# Fitting a nanobody to a CdiI immunity protein

How do you cover a surface where oily and aromatic side chains sit among hydroxyls and acids? Burying the first kind pays, but burying the second costs energy unless the binder replaces the water it removes. That is the problem at this largely helical site on a Pseudomonas protein containing a CdiI immunity domain.

Target: MKDYYNIADIRSLLFVFDIENTDDEEREEIIVSKNVNDEKELSELFDVLIRPEFLVYKEKEREFLISTISYFLDVNDTFDQVFKKMTTYFDDEVIDQRKFMTILLGCLQRYQRDES

Starting nanobody: EVQLVESGGGLVQTGGSLRLSCTASGSISSFLNMGWYRQVPGTQYELVAGIYNNDIIHYEDSVKGRFTISRDNAKNTLYLQMNSLKPEDTGMYYCAGMGLTTVKKSWGQGTQVTVSS

A model of the two together, with the target as the first chain:
Amino acid sequence: MKDYYNIADIRSLLFVFDIENTDDEEREEIIVSKNVNDEKELSELFDVLIRPEFLVYKEKEREFLISTISYFLDVNDTFDQVFKKMTTYFDDEVIDQRKFMTILLGCLQRYQRDES
Amino acid sequence: EVQLVESGGGLVQTGGSLRLSCTASGSISSFLNMGWYRQVPGTQYELVAGIYNNDIIHYEDSVKGRFTISRDNAKNTLYLQMNSLKPEDTGMYYCAGMGLTTVKKSWGQGTQVTVSS
Repeated sequence: MKDYYNIADIRSLLFVFDIENTDDEEREEIIVSKNVNDEKELSELFDVLIRPEFLVYKEKEREFLISTISYFLDVNDTFDQVFKKMTTYFDDEVIDQRKFMTILLGCLQRYQRDES
Repeated sequence: EVQLVESGGGLVQTGGSLRLSCTASGSISSFLNMGWYRQVPGTQYELVAGIYNNDIIHYEDSVKGRFTISRDNAKNTLYLQMNSLKPEDTGMYYCAGMGLTTVKKSWGQGTQVTVSS
């Protein structure tokens, strides 16, 4: 068990949006079709593209990832280490990175609840 | 819904100590993460100390070495032992917890800590 949180684990989850992830034109079309700054559209995007990746994780790893996001939100992290290092297929730049992460956290908690 | 109730605040002189308690109406083990937060009026909440994923502890730099967070699962209570208190520790202190599947944190009503010169 890790004794610390690593923001790189968040980037790993979000790799589905990264332009280096080039093997799926349908995924790219879905990503560009959504306004990532609209809560409903962002949640829909997470439901389609993040949920399958998240559910591949083992139970303890899902718990740790949820806790990791919550931790960085609690310590007022700006998530620059996530967004500056990630070049995405998003049609719009993410305006409020902390809101993006708050919405992601809520989605992950819901996916965990639905699988219980 | 688990309810959180803080107690133990008060007026204390610089250098003094207080112990805050946060009692849960249900099982405290239902929270993945728990913490103590403080707010000076007109400011945002800041994390003072937190227990994450059952046992990973974080302290704000300004309280490290002076404050100790702990929990007692049998009593469904989270504690904050505050030693060597300073006037800048003055504020409303809140207990909050986040469950694995609960989107919003559960917050207590707060307990006032006032540190006089």

Nothing here is measured: the structures are computed, and each change's effect is inferred from a prediction of the interface. Numbering is sequential along each chain, not by an antibody scheme. All changes are in the binder, and each trial is compared with the parent, the best design so far.

## Trial 1: L32V, N33V

Problem: In CDR1, L32 rests on target I66 and S67, and N33 hydrogen-bonds to target S67 and S70. Do valines here disrupt association?

Solution: Yes, association is predicted to suffer. Both valines only graze the target, and binder L100 loses target Q112. Valine probably lacks leucine's reach, and it cannot replace asparagine's hydrogen bonds.

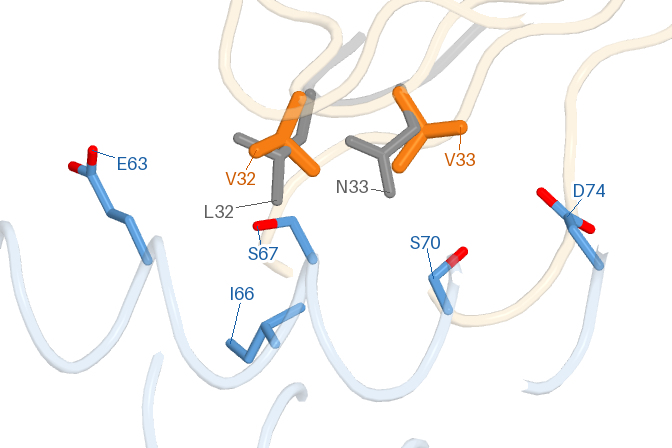
L32V and N33V near target I66, S67 and S70, with old side chains gray, new ones orange and target residues blue. Dashes in these pictures mark polar contacts in a single prediction; some don't hold up in repeat predictions, and the text doesn't count them.

## Trial 2: Y52D, N53A, I56D

Problem: In CDR2, Y52 lies against target Y5, Y71 and D74, hydrogen-bonding to the last. N53 skims target Y5, E63, F64 and S67, while I56 covers target D3, Y5 and F64. What binding outcome do you expect?

Solution: Probably much diminished binding, with no reliable pose predicted. The aspartates plausibly remove packing while bringing negative charge toward target acids.

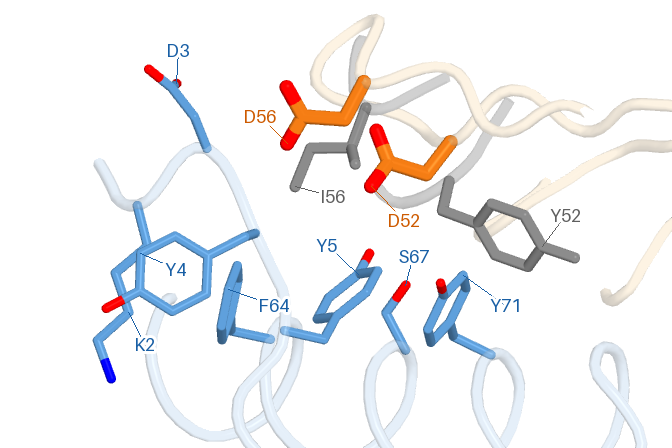
Y52D and I56D, overlaid on the parent's pose, near target D3, Y5, F64 and Y71.

## Trial 3: L32N, N53I, T101I

Problem: L32 sits on target I66 and S67, and N53 makes only light contact. In CDR3, T101 meets target Q112 and R113, bonding to R113 through its backbone. Are these changes likely to strengthen binding?

Solution: No, they probably weaken it greatly, and the model cannot place the binder with confidence. A polar residue against target I66 may contribute, but no change is isolated.

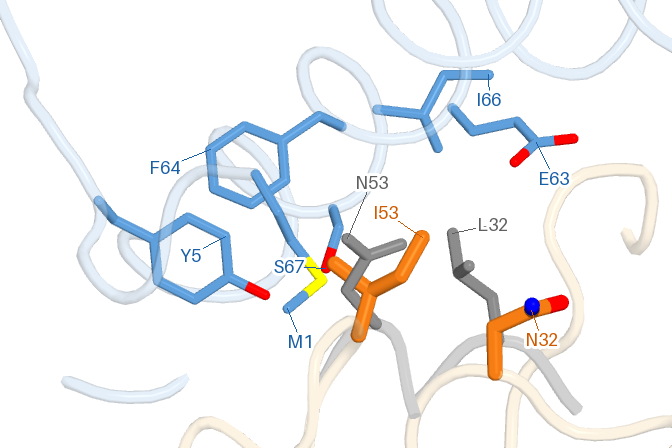
N53I and L32N near target E63, F64, I66 and S67.

## Trial 4: Y52L, M98G

Problem: Y52 spans target Y5, Y71 and D74, and M98 in CDR3 leans on target S70. What would you expect leucine and glycine to do to binding, if anything?

Solution: Probably weaken it sharply, as no dependable pose emerges. Leucine has no hydroxyl for target D74, and glycine presumably leaves a gap over target S70.

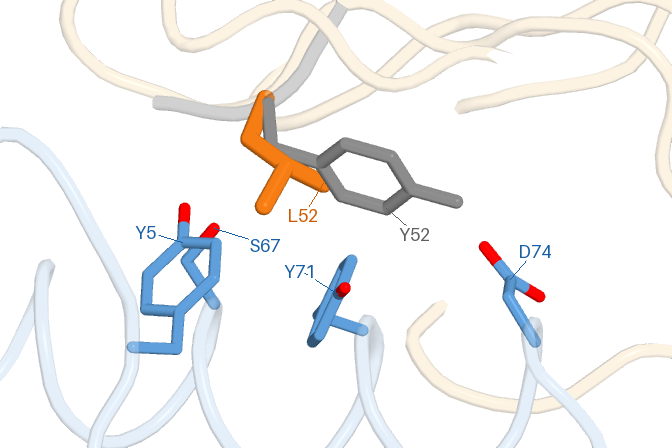
Y52L, overlaid on the parent's pose, near target Y5, Y71 and D74.

## Trial 5: L32P, N53Q, I56N

Problem: L32 contacts target I66 and S67, N53 brushes target F64 and its neighbours, and I56 lies on target D3, Y5 and F64. Do these changes disrupt association?

Solution: Yes, severely in the prediction, which leaves the placement uncertain. Proline may distort CDR1, and asparagine at 56 is probably a poor cover for aromatic rings.

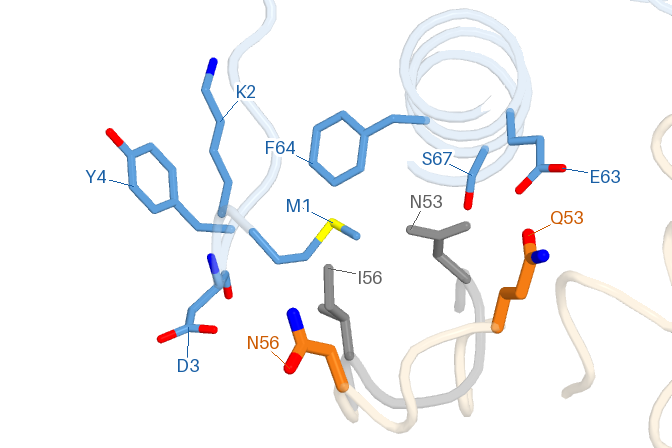
I56N and N53Q, overlaid on the parent's pose, near target D3, E63 and F64.

## Trial 6: F31L, N53L, K104L

Problem: F31 and K104 have no lasting target contact, and N53 has little. What is the expected outcome of making all three leucine?

Solution: Probably far weaker binding, without a trustworthy pose. The contacts do not explain this, though F31 or K104 might support the shape of its loop.

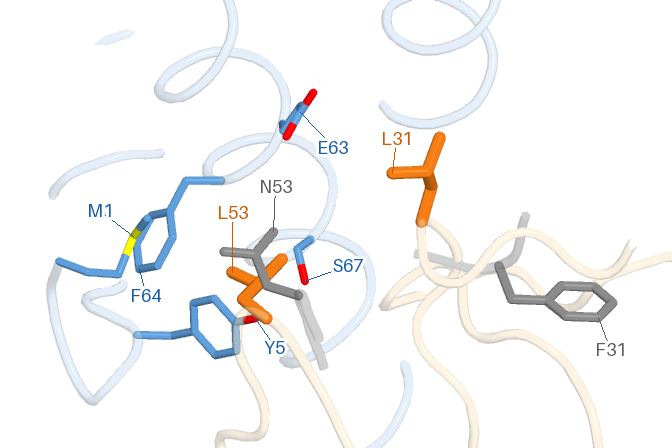
N53L and F31L, overlaid on the parent's pose, near target Y5, E63, F64 and S67.

## Trial 7: H58L, T101S

Problem: H58 in CDR2 hydrogen-bonds to target Y71 and presses on it and target V75. T101 meets target Q112 and R113. Is this pair of changes likely to strengthen binding?

Solution: No, it probably weakens it. L58 packs against target Y5 and Y71 without the hydrogen bond, and S101 hardly reaches target R113. Binder Y45 and N53 gain hydrogen bonds, but Y52 and I56 lose some packing, so the losses seem to dominate.

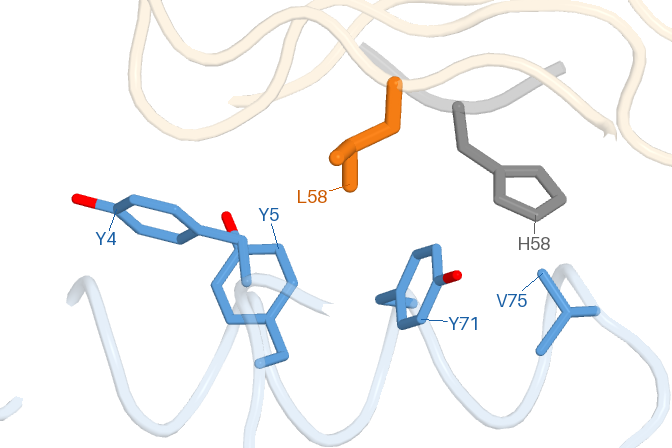
H58L near target Y5, Y71 and V75.

## Trial 8: H58E, T101S, K105R

Problem: H58 holds target Y71 and V75, T101 touches target Q112 and R113, and binder K105 forms a salt bridge with target D74. What should these changes do to binding?

Solution: Probably weaken it greatly, with no credible pose. Arginine preserves the charge at 105, so suspicion falls on a glutamate near target D74, though this is untested alone.

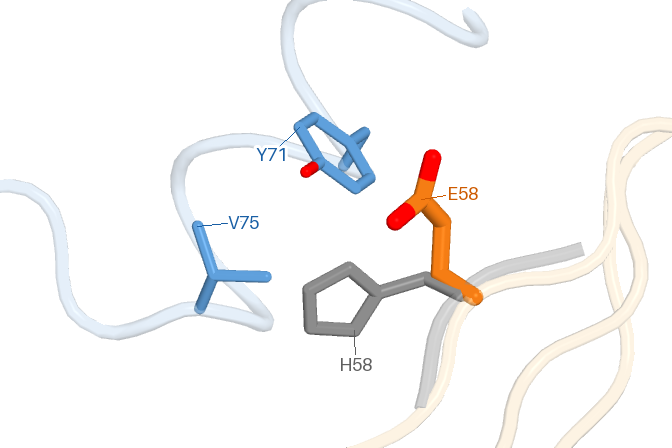
H58E, overlaid on the parent's pose, near target Y71 and V75.

## Trial 9: L100M, T101V, V103T

Problem: In CDR3, L100 nestles against target E63, I66 and Q112, T101 against target Q112 and R113, and V103 grazes target G106 and Q109. Do these changes disrupt association?

Solution: Yes, heavily: the predicted pose becomes unreliable. Each swap roughly preserves size, and the contacts offer no clear cause.

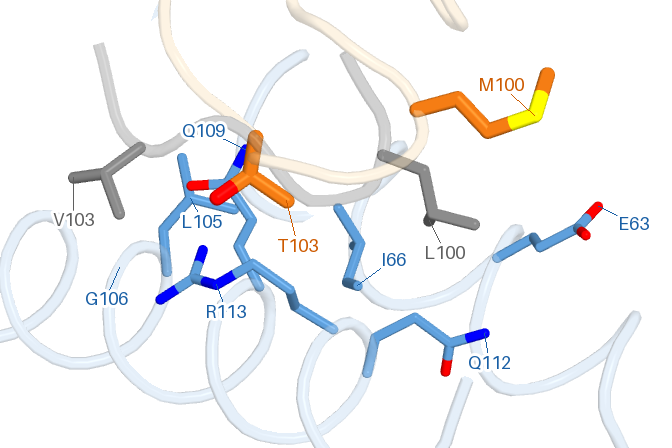
L100M and V103T, overlaid on the parent's pose, near target I66, G106, Q109 and Q112.

## Trial 10: M98K, V103N

Problem: M98 rests on target S70, and V103 just reaches target G106 and Q109. What binding outcome do you expect?

Solution: Probably much diminished binding, and the model settles on no firm pose. Both changes add polar groups that may be buried without suitable partners.

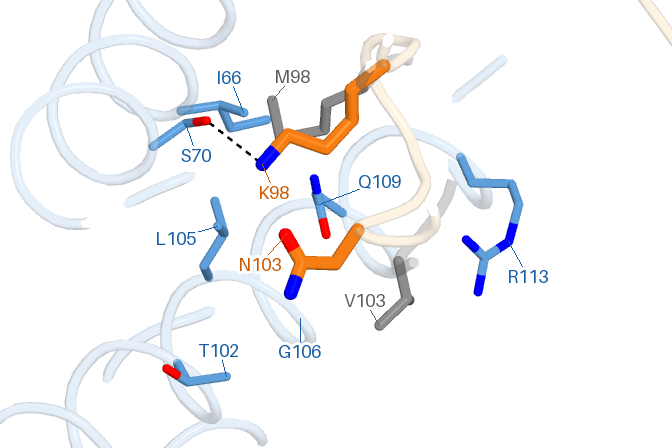
M98K and V103N near target S70, L105, G106 and Q109.

## Trial 11: H58D, T102I

Problem: H58 engages target Y71 and V75, and the backbone of binder T102 bonds to target Q109. Are these changes likely to strengthen binding?

Solution: No, they probably weaken it greatly, leaving the pose in doubt. Isoleucine could keep a backbone bond, so a second acid tried at 58 is the likelier cause.

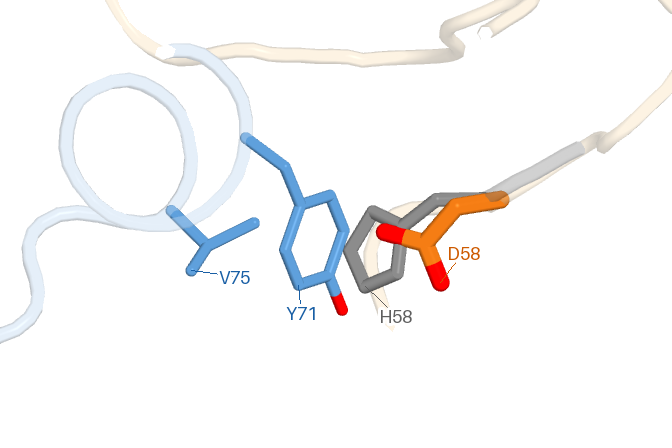
H58D, overlaid on the parent's pose, near target Y71 and V75.

## Trial 12: N53L, V103P

Problem: N53 skims target Y5, E63, F64 and S67, and V103 skims target G106 and Q109. What would you expect these changes to do to binding?

Solution: Probably strengthen it, and this design becomes the parent. L53 packs against target E63, F64 and S67, and its backbone bonds to target Y5. P103 only brushes target Q109, but may stiffen CDR3. Leucine seems to fill underused space, yet N53L also appears in trial 6, so its companions matter.

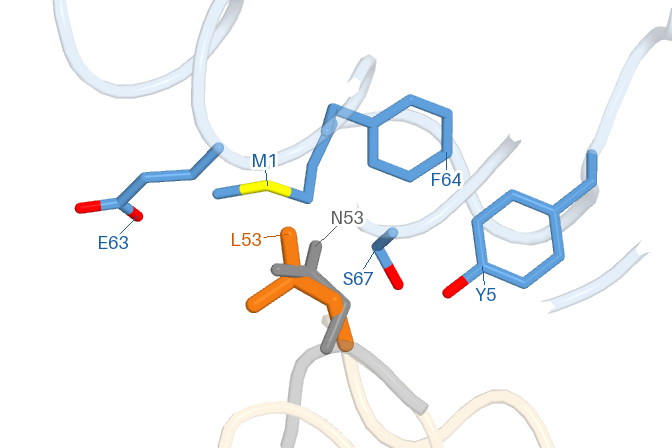
N53L near target Y5, E63, F64 and S67.

## Trial 13: N54G, M98Q, P103V

Problem: In the new parent, N54 in CDR2 touches target M1 and bonds to the backbone of target K2. M98 lies on target S70, and P103 brushes target Q109. Do these changes disrupt association?

Solution: Yes, association is predicted to weaken. Q98 hydrogen-bonds to target S70 and V103 meets target G106, but G54 holds nothing steadily. Binder L53 and I56 lose contacts with target Y5, and L47 with target D74. A looser CDR2 may outweigh the gains.

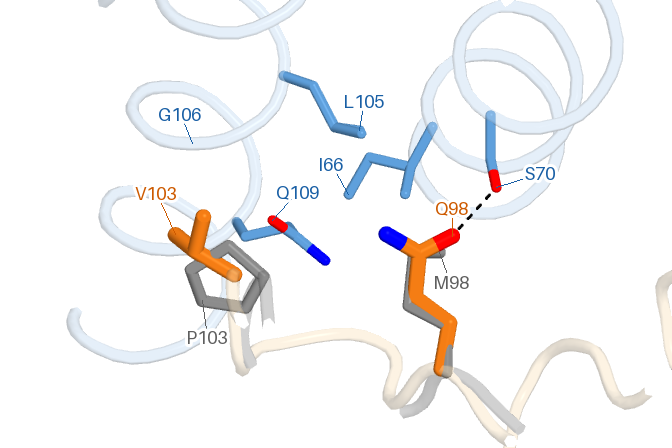
M98Q and P103V near target S70, G106 and Q109.

## Trial 14: Y52K, L100Y, P103N

Problem: Y52 engages target Y5, Y71 and D74, L100 sits against target E63, I66 and Q112, and P103 grazes target Q109. What is the expected outcome?

Solution: Probably far weaker binding, with no convincing pose. Lysine might pair with target D74, but it lacks the ring that fits the target's tyrosines. The other changes could also contribute.

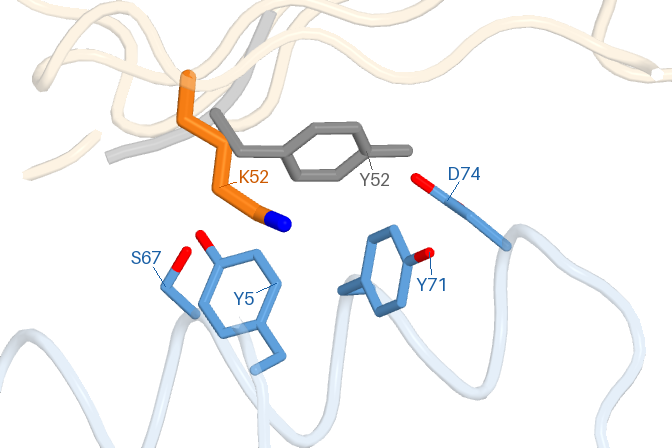
Y52K, overlaid on the parent's pose, near target Y5, Y71 and D74.

## Trial 15: M98R, G99K, T102D

Problem: M98 rests on target S70, while binder G99 and T102 bond to target Q109 through their backbones. Are three charged replacements likely to strengthen binding?

Solution: Yes, likely, and all three are carried forward. R98 forms a salt bridge with target D74, hydrogen-bonds to the side chain and backbone of target S70, and packs against target L105. K99 and D102 keep the backbone bonds. Binder N33 trades target S67 for D74, and framework Q44 and Y45 reach target N76, while L53 loses its bond to target Y5 and I56 leaves target Y4.

Arginine's broad guanidinium may bridge partners that lysine could not in trial 10, although neither is tested alone.

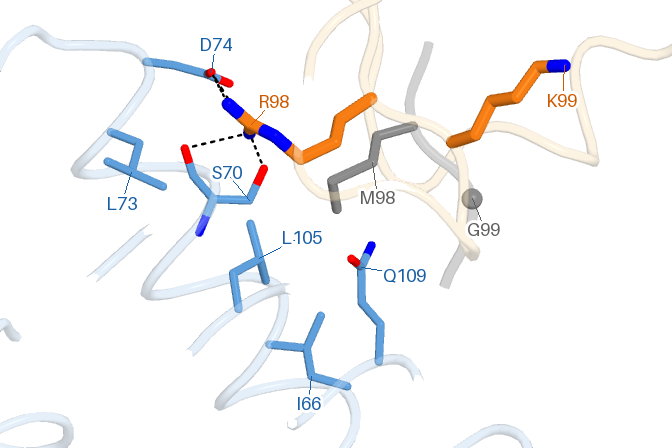
M98R and G99K near target S70, D74, L105 and Q109.

## Trial 16: L32N, L100W

Problem: L32 now rests on target I66, and the backbone of L100 bonds to target Q109. What should these changes do to binding?

Solution: Probably weaken it. W100 packs against target E63 and I66, and R98 gains target L73, but N32 makes only glancing contact. Binder N33 loses its bonds to target S70 and D74, and Y37 its packing on D74. Leucine at 32 may help keep CDR1 seated.

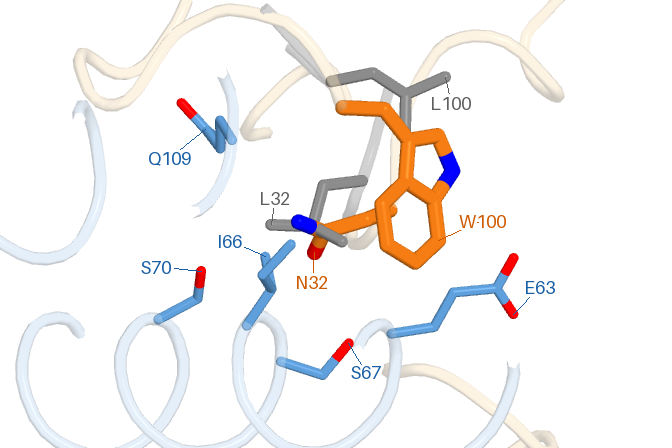
L32N and L100W near target E63, I66, S70 and Q109.

## Trial 17: T101S, P103V

Problem: T101 now only skims target Q109 and R113, while P103 lies against target T102, L105 and G106. Do these changes disrupt association?

Solution: Yes, weaker association is predicted. V103 keeps that packing and adds a backbone bond to target Q109, and the S101 backbone bonds to target R113. CDR2 also gains contacts, while binder N33 loses its bond to target D74. The contacts do not readily explain the decline, but losing proline's rigidity might.

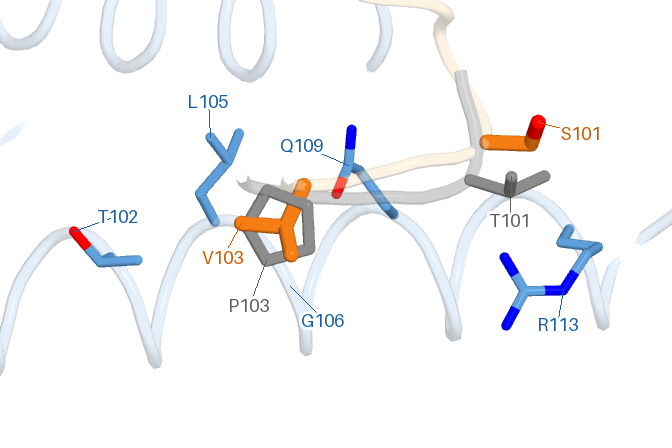
P103V and T101S near target L105, G106, Q109 and R113.

## What this target wants

The best design comes from trial 15 and carries N53L, M98R, G99K, T102D and V103P. It has a confidently modelled interface and is predicted to be far better than the start.

Final nanobody: EVQLVESGGGLVQTGGSLRLSCTASGSISSFLNMGWYRQVPGTQYELVAGIYLNDIIHYEDSVKGRFTISRDNAKNTLYLQMNSLKPEDTGMYYCAGRKLTDPKKSWGQGTQVTVSS

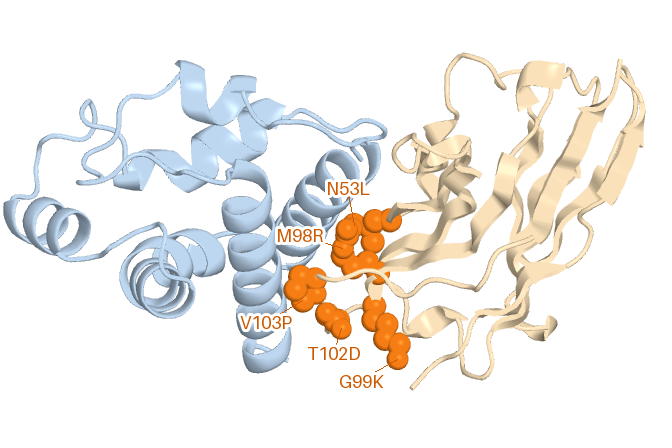
The final complex, target pale blue and binder pale orange, with side chains that differ from the start as orange spheres.

The predictions favor surrounding target D74 with donors and positive charge, supplied by binder N33, Y37, Y52, R98 and K105, with N33 and R98 also bonding to target S70. They favor polar rings at binder 52 and 58 against target Y71, and aliphatic side chains at 32, 53 and 56 over target I66, F64 and Y5. In CDR3, they favor a backbone that bonds to target Q109, and proline at 103 against target L105 and G106.

They disfavor acids at binder 52, 56 and 58, losing the tyrosine at 52, and shrinking or polarizing 32. Since every trial combines changes, these preferences remain inferences about individual positions.